# Shaping a nanobody against a Nevskia glutaredoxin

The target is a glutaredoxin family protein from Nevskia sp., possibly one domain of a longer chain.

Target sequence: MADTSALTLLSREGCGLCEEFHEAFAAACPDLLPRLTVADVDSRAGWAGRWGKVIPVLIDDHGTLLCETFFDEHRLRAALADGAGR

Starting nanobody: QVQLQESGGGLVQAGGSLRLSCAASGSISGFKSVGWYRQAPGKQREFVAISVSGKIFYAGSVKGRFTISRDNAKNTVYLQMNSLEPEDTAVYYCNVLYPYWYYWGQGTQVTVSA

In silico complex, binder last:
Amino acid sequence: MADTSALTLLSREGCGLCEEFHEAFAAACPDLLPRLTVADVDSRAGWAGRWGKVIPVLIDDHGTLLCETFFDEHRLRAALADGAGR
Amino acid sequence: QVQLQESGGGLVQAGGSLRLSCAASGSISGFKSVGWYRQAPGKQREFVAISVSGKIFYAGSVKGRFTISRDNAKNTVYLQMNSLEPEDTAVYYCNVLYPYWYYWGQGTQVTVSA
Repeated sequence: MADTSALTLLSREGCGLCEEFHEAFAAACPDLLPRLTVADVDSRAGWAGRWGKVIPVLIDDHGTLLCETFFDEHRLRAALADGAGR
Repeated sequence: QVQLQESGGGLVQAGGSLRLSCAASGSISGFKSVGWYRQAPGKQREFVAISVSGKIFYAGSVKGRFTISRDNAKNTVYLQMNSLEPEDTAVYYCNVLYPYWYYWGQGTQVTVSA
């Protein structure tokens, strides 16, 4: 399966850091927005248990942590390039 | 929930112009970002233009030809497309961030004939 992997931003309503992360992502990486799904961290028990106390969290479709808490474009793009190079 | 309705697409000859509109439910002054994307047949949806954090960005292929703007009184986001080329043929989608979720419109077809 081709690995133009989906990006999932785990978030929750009322999360101010999540709002800031969204704005930073949109400003730095508008090219990646079509790949982005925003999901409620509490919508799955596995996510809630693992990530619920550390949101915002950006993961790929394998559950790999790409970026957390504060948006970091360099970290994100490096992680995506690494995954695409496999 | 935010509802978005694009309009203004159609058939136009190369070199021509179109203005796309995106009407939104709710006040666009509250949107954290507004943007335009496009998808040609058989391709992935790609970035065209975005207004976020007081800044405007364009894809390189449209810079200088397309202009994003908004009219708060009409609660509408616009994409002015000038000097259209056949390669601009696509379904155009508006997208907004408010405040925790991104919302997409249903799209409007733009077809540019040689």

The site centres on a target helix carrying Glu19, His22, Glu23, Ala26 and Ala27. On one side is a loop containing Arg12 and Glu13, and on the other a nonpolar patch formed by Pro30, Leu33, Pro34, Leu36 and Val38. The nanobody meets it with all three CDR loops and some framework residues. Numbering runs sequentially along each chain, not by an antibody scheme.

Every structure and binding outcome here is a computer prediction, and none is measured. Each design mutates the current lead, initially the starting nanobody, and is compared with it.

## 1. Phe57 to Tyr, Tyr100 to Arg

The variant with Phe57 to Tyr in CDR2 and Tyr100 to Arg in CDR3 is predicted to roughly keep its affinity. Tyr100 hydrogen bonds to the target's Glu19 and Gly14 backbone. Arg100 gives up those bonds and packs on the target's Arg12, Glu13 and His22, still holding His22 through its own backbone. Tyr57 only grazes the target's Ala27, where Phe57 packs. The starting nanobody remains the lead.

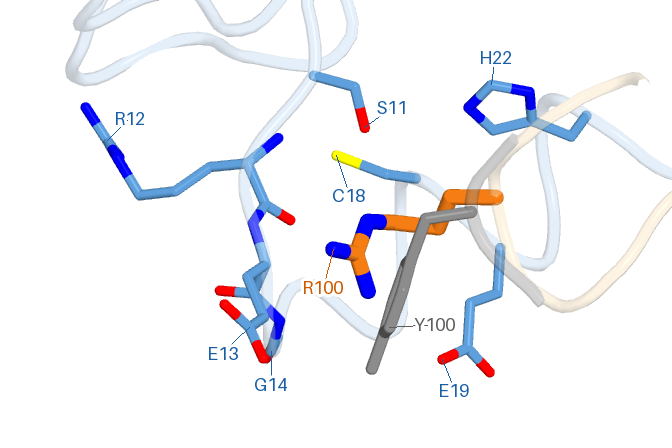
Tyr100 to Arg near the target's Arg12, Glu13 and His22, with the old side chain gray, the new one orange and target residues blue. Throughout, dashed lines are the polar contacts of just the one model drawn; the discussion ignores those that don't recur across predictions.

## 2. Ile50 to Thr, Leu97 to Arg

Ile50 to Thr in CDR2 and Leu97 to Arg in CDR3 may render the binder less potent, the model predicts. The smaller, polar Thr50 loses isoleucine's packing on the target's Ala26 and Pro30. Arg97 gains a salt bridge to the target's Glu19 but leaves Glu23, and the binder's Tyr100 loses Glu19. The new charge pair apparently cannot repay those losses.

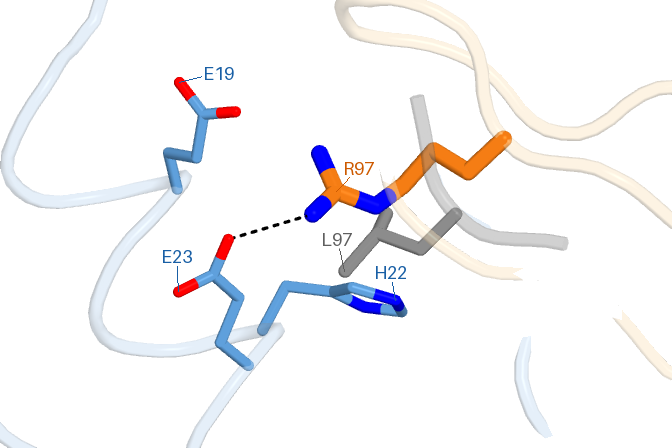
Leu97 to Arg beside the target's Glu19, His22 and Glu23.

## 3. Lys32 to Arg, Tyr102 to Phe

Given Lys32 to Arg in CDR1 and Tyr102 to Phe in CDR3, predicted binding rises. Lys32 forms a salt bridge with the target's Glu23, while arginine's broader charged group reaches both Glu19 and Glu23. Phe102 lacks tyrosine's hydrogen bond to the target's His22 backbone, but retains its packing on His22, Leu33, Leu36 and Val38 and adds Ala26. A plain aromatic ring plausibly suits that greasy pocket. Either mutation could drive the gain, and both carry forward in the new lead.

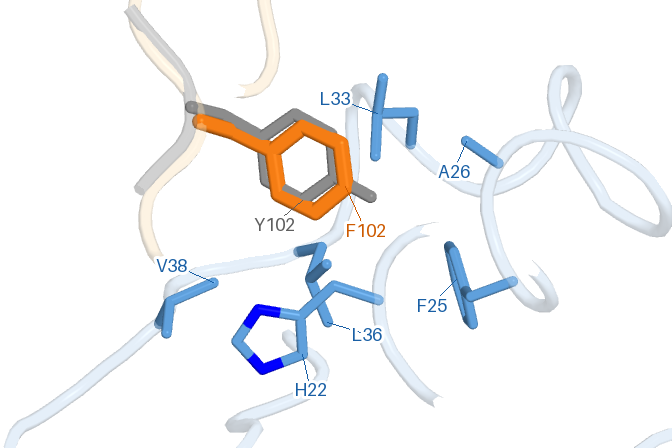
Tyr102 to Phe among the target's His22, Ala26, Leu33, Leu36 and Val38.

## 4. Ile50 to Val, Asn95 to Val, Tyr100 to Asn

Swapping Ile50 to Val, Asn95 to Val and Tyr100 to Asn leaves a much weaker predicted binder. The shorter Val50 retains the target's Pro30 but loses Ala26, and position 95 skims the target's Leu33 either way. Asn100 hydrogen bonds to the backbone of the target's Gly14 and Cys15 but gives up packing on Glu19. The binder's Phe102 also slips off His22 and Ala26, so a looser hold on the helix is a likely cause.

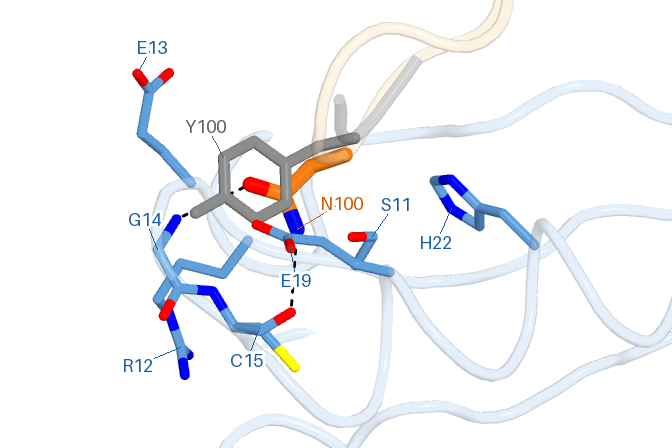
Tyr100 to Asn near the target's Glu13, Gly14, Cys15 and Glu19.

## 5. Arg32 to Tyr, Trp101 to Arg

After Arg32 to Tyr and Trp101 to Arg, the binder shows a large loss in computed affinity. Tyr32 rests on the target's His22, with no charge to pair with the glutamates. In CDR3, Trp101 lies across the target's Ser11, Val38, Ala39 and Asp40, whereas Arg101 hardly reaches Val38. The whole nanobody shifts, suggesting that one or both original residues help seat it.

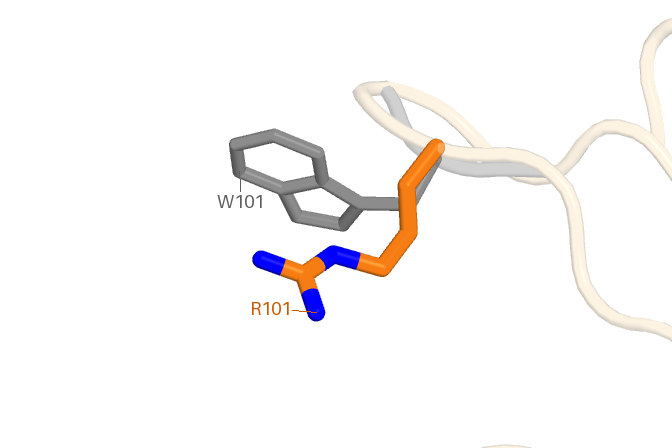
Trp101 to Arg, with the old binder laid onto the new pose and no target residue close enough to draw.

## 6. Ile50 to Asp, Ser53 to Asn, Phe102 to Trp

The variant with Ile50 to Asp, Ser53 to Asn and Phe102 to Trp loses much of its predicted affinity. The model cannot place it reliably, so only the lead's contacts offer clues. Asp50 would put a charge against the target's nonpolar Ala26 and Pro30, Asn53 could disturb serine's hydrogen bond from CDR2 to the target's Glu23, and Trp102 may crowd the pocket.

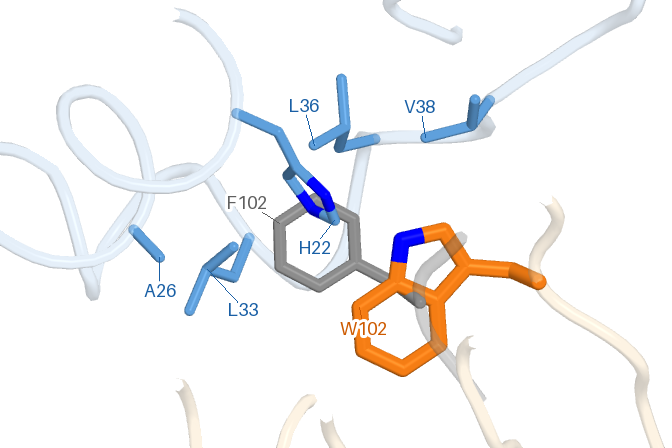
Phe102 to Trp with the target's His22, Ala26, Leu33, Leu36 and Val38.

## 7. Val52 to Ile, Tyr100 to Arg

Val52 to Ile in CDR2 and Tyr100 to Arg may render the binder far less potent, with no dependable pose predicted. Val52 sits against the target's Ala26 and Ala27, where extra bulk might not fit. Arg100 is tolerated in design 1, which casts suspicion on Ile52, but the lead has since changed and the cause stays open.

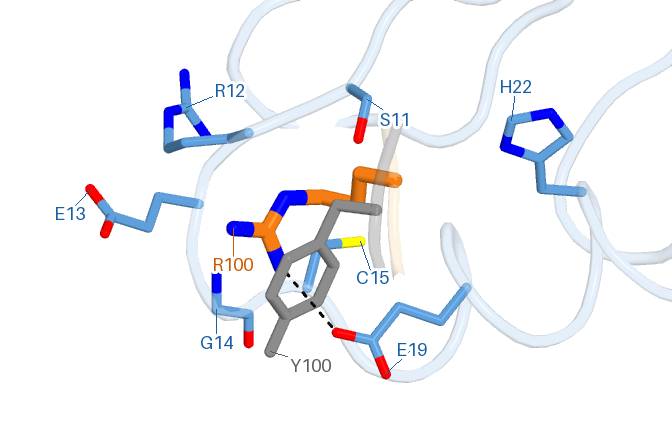
Tyr100 to Arg with the target's Arg12, Glu13, Glu19 and His22.

## 8. Arg32 to Asn, Leu97 to Asn, Tyr100 to Lys

Given Arg32 to Asn, Leu97 to Asn and Tyr100 to Lys, modelled binding drops sharply. No convincing arrangement emerges. In the lead, these residues supply the salt bridges to the target's Glu19 and Glu23, packing on His22, and a ring against the loop at Glu13. Changing them together probably removes too much support.

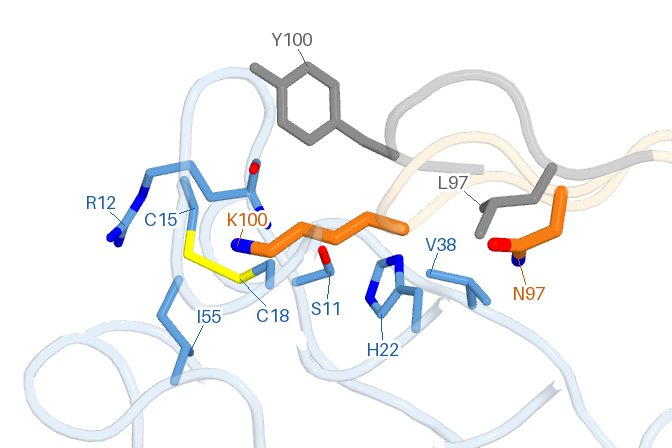
Tyr100 to Lys and Leu97 to Asn, laid onto the lead's pose near the target's Arg12, Cys18, His22 and Val38.

## 9. Arg32 to Tyr, Tyr100 to Thr

Swapping Arg32 to Tyr and Tyr100 to Thr is expected to leave a far weaker binder. Again the pose is too uncertain to read. Tyr32 cannot form salt bridges with the target's glutamates, and the small Thr100 is unlikely to cover the surface that tyrosine spans from Glu13 to Glu19.

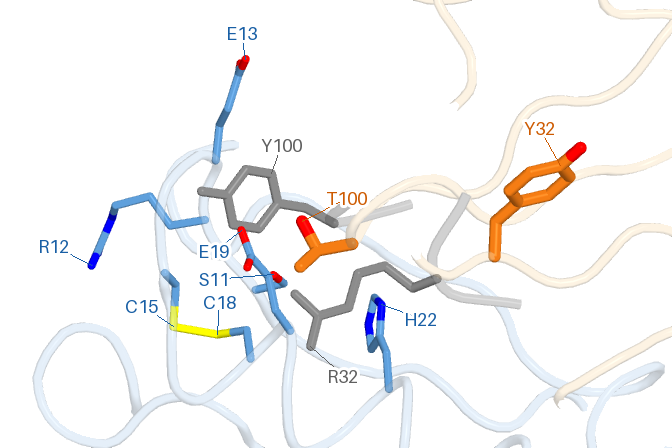
Tyr100 to Thr and Arg32 to Tyr with the target's Glu13, Cys15, Glu19 and His22.

## 10. Arg32 to Leu, Phe57 to Tyr, Tyr100 to Asn

After Arg32 to Leu, Phe57 to Tyr and Tyr100 to Asn, the binder shows a loss in predicted affinity. Leu32 packs on the target's Glu23 but offers no charge. Asn100 brushes the target's loop and helix without settling, and position 57 stays barely in reach of Ala27. The missing salt bridges and looser packing could each account for the decline.

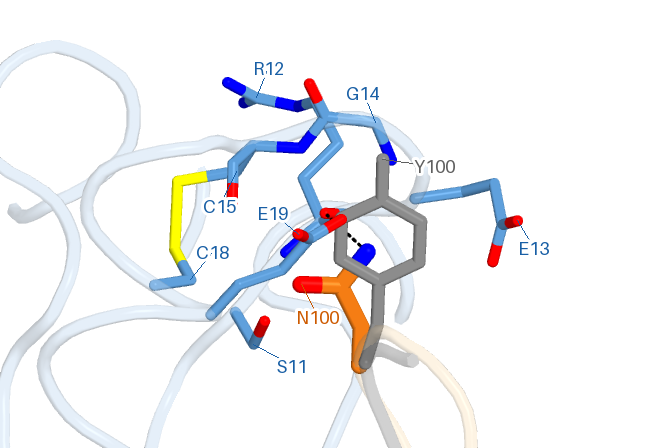
Tyr100 to Asn near the target's Glu13, Gly14, Cys15 and Glu19.

## 11. Arg32 to Tyr, Tyr100 to Trp

The variant with Arg32 to Tyr and Tyr100 to Trp suffers a steep fall in computed affinity. Tyr32 hydrogen bonds to the target's Glu19, but the salt bridges are gone. Trp100 covers the same target residues as tyrosine, though a hydrogen bond to the Cys15 backbone replaces the one to His22. Preserving that packing does not seem to be enough.

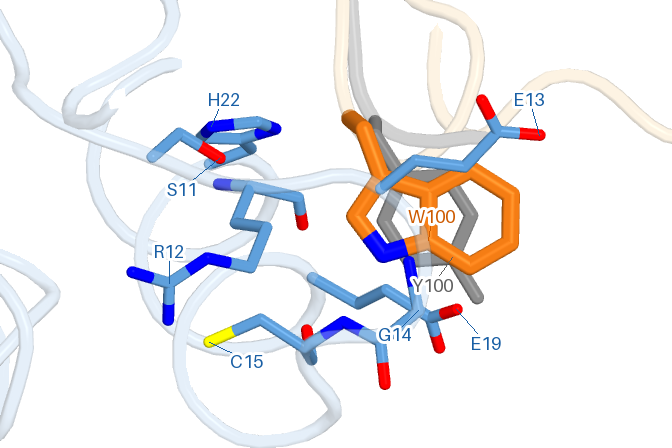
Tyr100 to Trp against the target's Glu13, Gly14, Cys15 and Glu19.

## 12. Pro99 to Arg, Tyr100 to His

Pro99 to Arg and Tyr100 to His, both in CDR3, may render the binder more potent, according to the model. Arg99 retains proline's packing on the target's Glu19 and adds a salt bridge to Glu13. His100 packs on the target's Arg12, Glu13 and His22, with its backbone bond to His22 intact. The binder's Trp101 sheds some contacts, while Arg32 gains packing on Glu23. Better charge matching is a plausible explanation, though neither mutation is tested alone. This becomes the current lead.

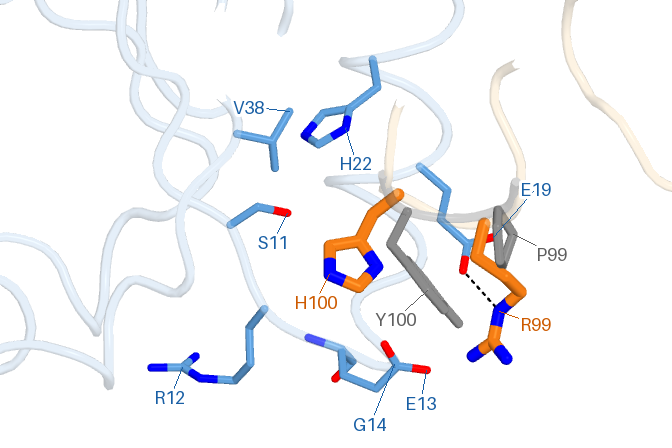
Tyr100 to His and Pro99 to Arg near the target's Arg12, Glu13, Glu19 and His22.

## 13. Phe31 to Ile, Val34 to Ala, Tyr98 to Asn

Given Phe31 to Ile and Val34 to Ala in CDR1, plus Tyr98 to Asn in CDR3, predicted binding drops. None of these positions holds a lasting contact with the target, before or after. Yet the binder's Arg99 loses its salt bridge to Glu13, while His100 turns from Arg12 toward Glu19. The smaller side chains may give the loops less internal support.

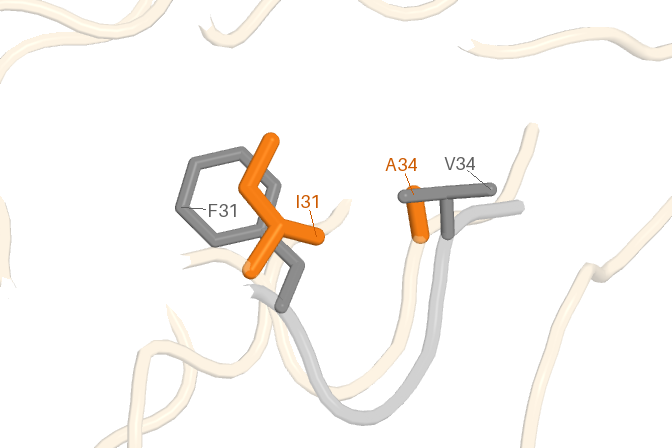
Phe31 to Ile and Val34 to Ala, with no target residue close enough to draw.

## 14. Asn95 to Met, His100 to Lys, Phe102 to Pro

Swapping Asn95 to Met, His100 to Lys and Phe102 to Pro leaves a much poorer binder in the model. Met95 gains packing on the target's Leu33, and Lys100 forms a salt bridge with Glu13. Pro102, however, only grazes the target's His22, vacating the pocket that phenylalanine fills. That cavity, perhaps with a distorted CDR3 backbone, probably outweighs the gains.

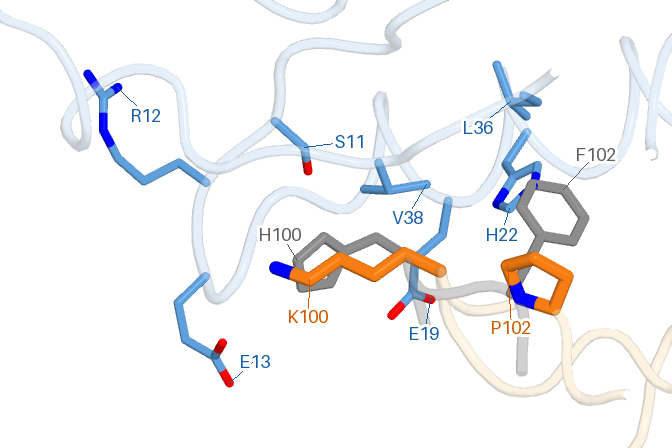
His100 to Lys and Phe102 to Pro near the target's Glu13, His22, Leu36 and Val38.

## 15. Phe57 to Lys, Tyr98 to Asp, His100 to Ile

After Phe57 to Lys, Tyr98 to Asp and His100 to Ile, the binder shows a gain in predicted affinity. Phe57 hardly meets the target's Ala27, but Lys57 hydrogen bonds to its backbone near the helix end, where exposed carbonyls suit a positive group. Ile100 trades packing on the target's Glu13 for Cys18 and Glu19, retaining Arg12 and His22. Asp98, like the tyrosine before it, stays clear of the target. The credit cannot be divided, and all three mutations join the lead.

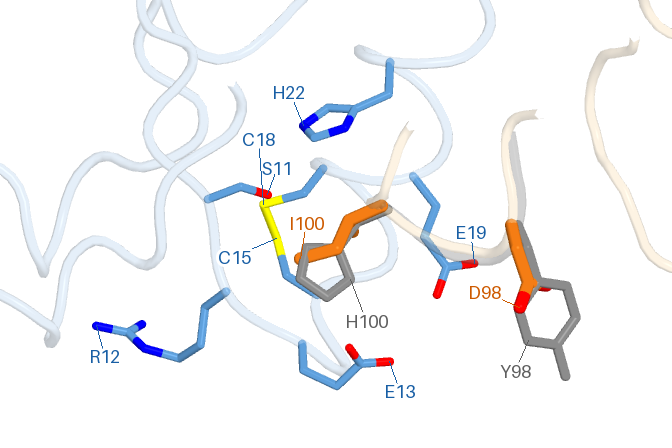
His100 to Ile and Tyr98 to Asp, with the target's Arg12, Cys18, Glu19 and His22.

## 16. Arg32 to Trp, Ile100 to Met

The variant with Arg32 to Trp and Ile100 to Met is predicted to lose affinity. Trp32 only skims the target's Glu19 and Glu23, both of which arginine pairs with. Met100 leans toward the target's Ser11 and Glu13, leaving Cys18 and Glu19. The binder's Arg99 picks up a salt bridge to Glu19, apparently too little to compensate.

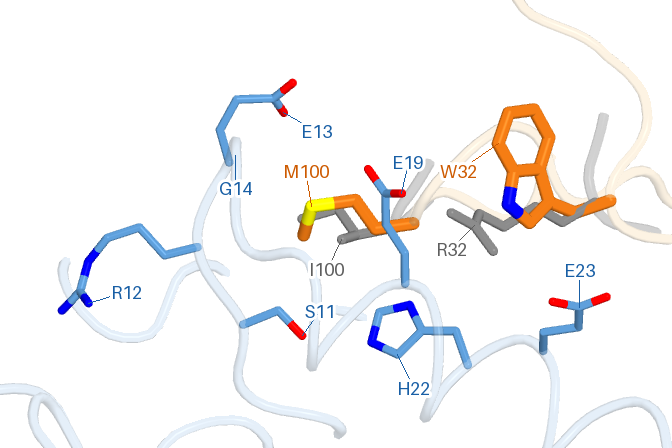
Ile100 to Met and Arg32 to Trp near the target's Glu13, Glu19, His22 and Glu23.

## 17. Lys57 to Ser, Phe102 to Tyr

Lys57 to Ser and Phe102 to Tyr may render the binder less potent, by the model's estimate. The short Ser57 loses the hydrogen bond to the target's Ala27. Tyr102 keeps phenylalanine's packing and regains the bond to the target's His22 backbone. The loss at position 57 is the more visible explanation, though burying a hydroxyl could also carry a cost.

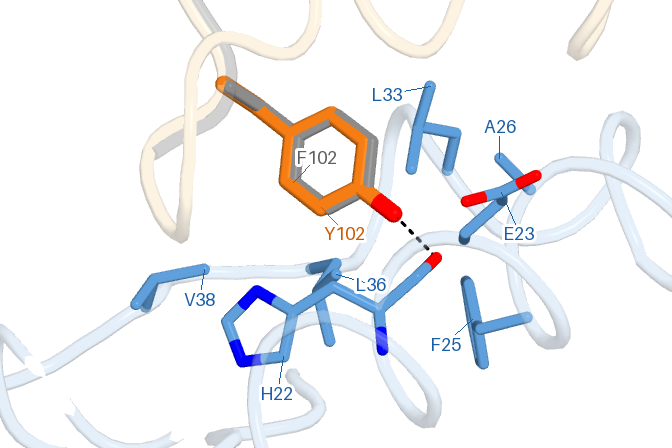
Phe102 to Tyr among the target's His22, Ala26, Leu33, Leu36 and Val38.

## What this target wants

Design 15 is the best overall, with a confidently modelled interface and far better predicted binding than the start. It carries Lys32 to Arg, Phe57 to Lys, Tyr98 to Asp, Pro99 to Arg, Tyr100 to Ile and Tyr102 to Phe.

Final nanobody: QVQLQESGGGLVQAGGSLRLSCAASGSISGFRSVGWYRQAPGKQREFVAISVSGKIKYAGSVKGRFTISRDNAKNTVYLQMNSLEPEDTAVYYCNVLDRIWFYWGQGTQVTVSA

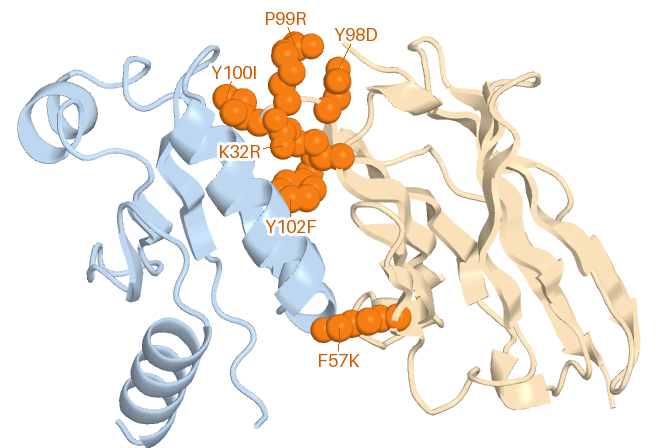
The final complex, with the target pale blue, the binder pale orange and the side chains that differ from the start as orange spheres.

The predictions favor positive charges aimed at the target's glutamates: Arg32 between Glu19 and Glu23, and Arg99 at Glu13. Every design that replaces Arg32 fares worse, though always alongside other mutations. The binder's Ser53 adds a hydrogen bond to Glu23, and Lys57 reaches the Ala27 backbone.

They also favor close nonpolar packing. The binder's Phe102 fills the pocket by the target's His22, Leu33 and Leu36, while Ile50, Val52 and Leu97 cover the helix and Trp101 rests on Val38. Framework residues Tyr37, Arg45, Phe47 and Trp104 hold the target's Pro30 to Pro34 stretch. Position 100 accepts varied side chains, with isoleucine in the best design, and every lead keeps its backbone bond to His22.

The changes to avoid, as far as these combined mutations show, are neutralizing position 32, shrinking or adding polarity at 50, removing the rings at 101 or 102, and trimming residues that may support the loops.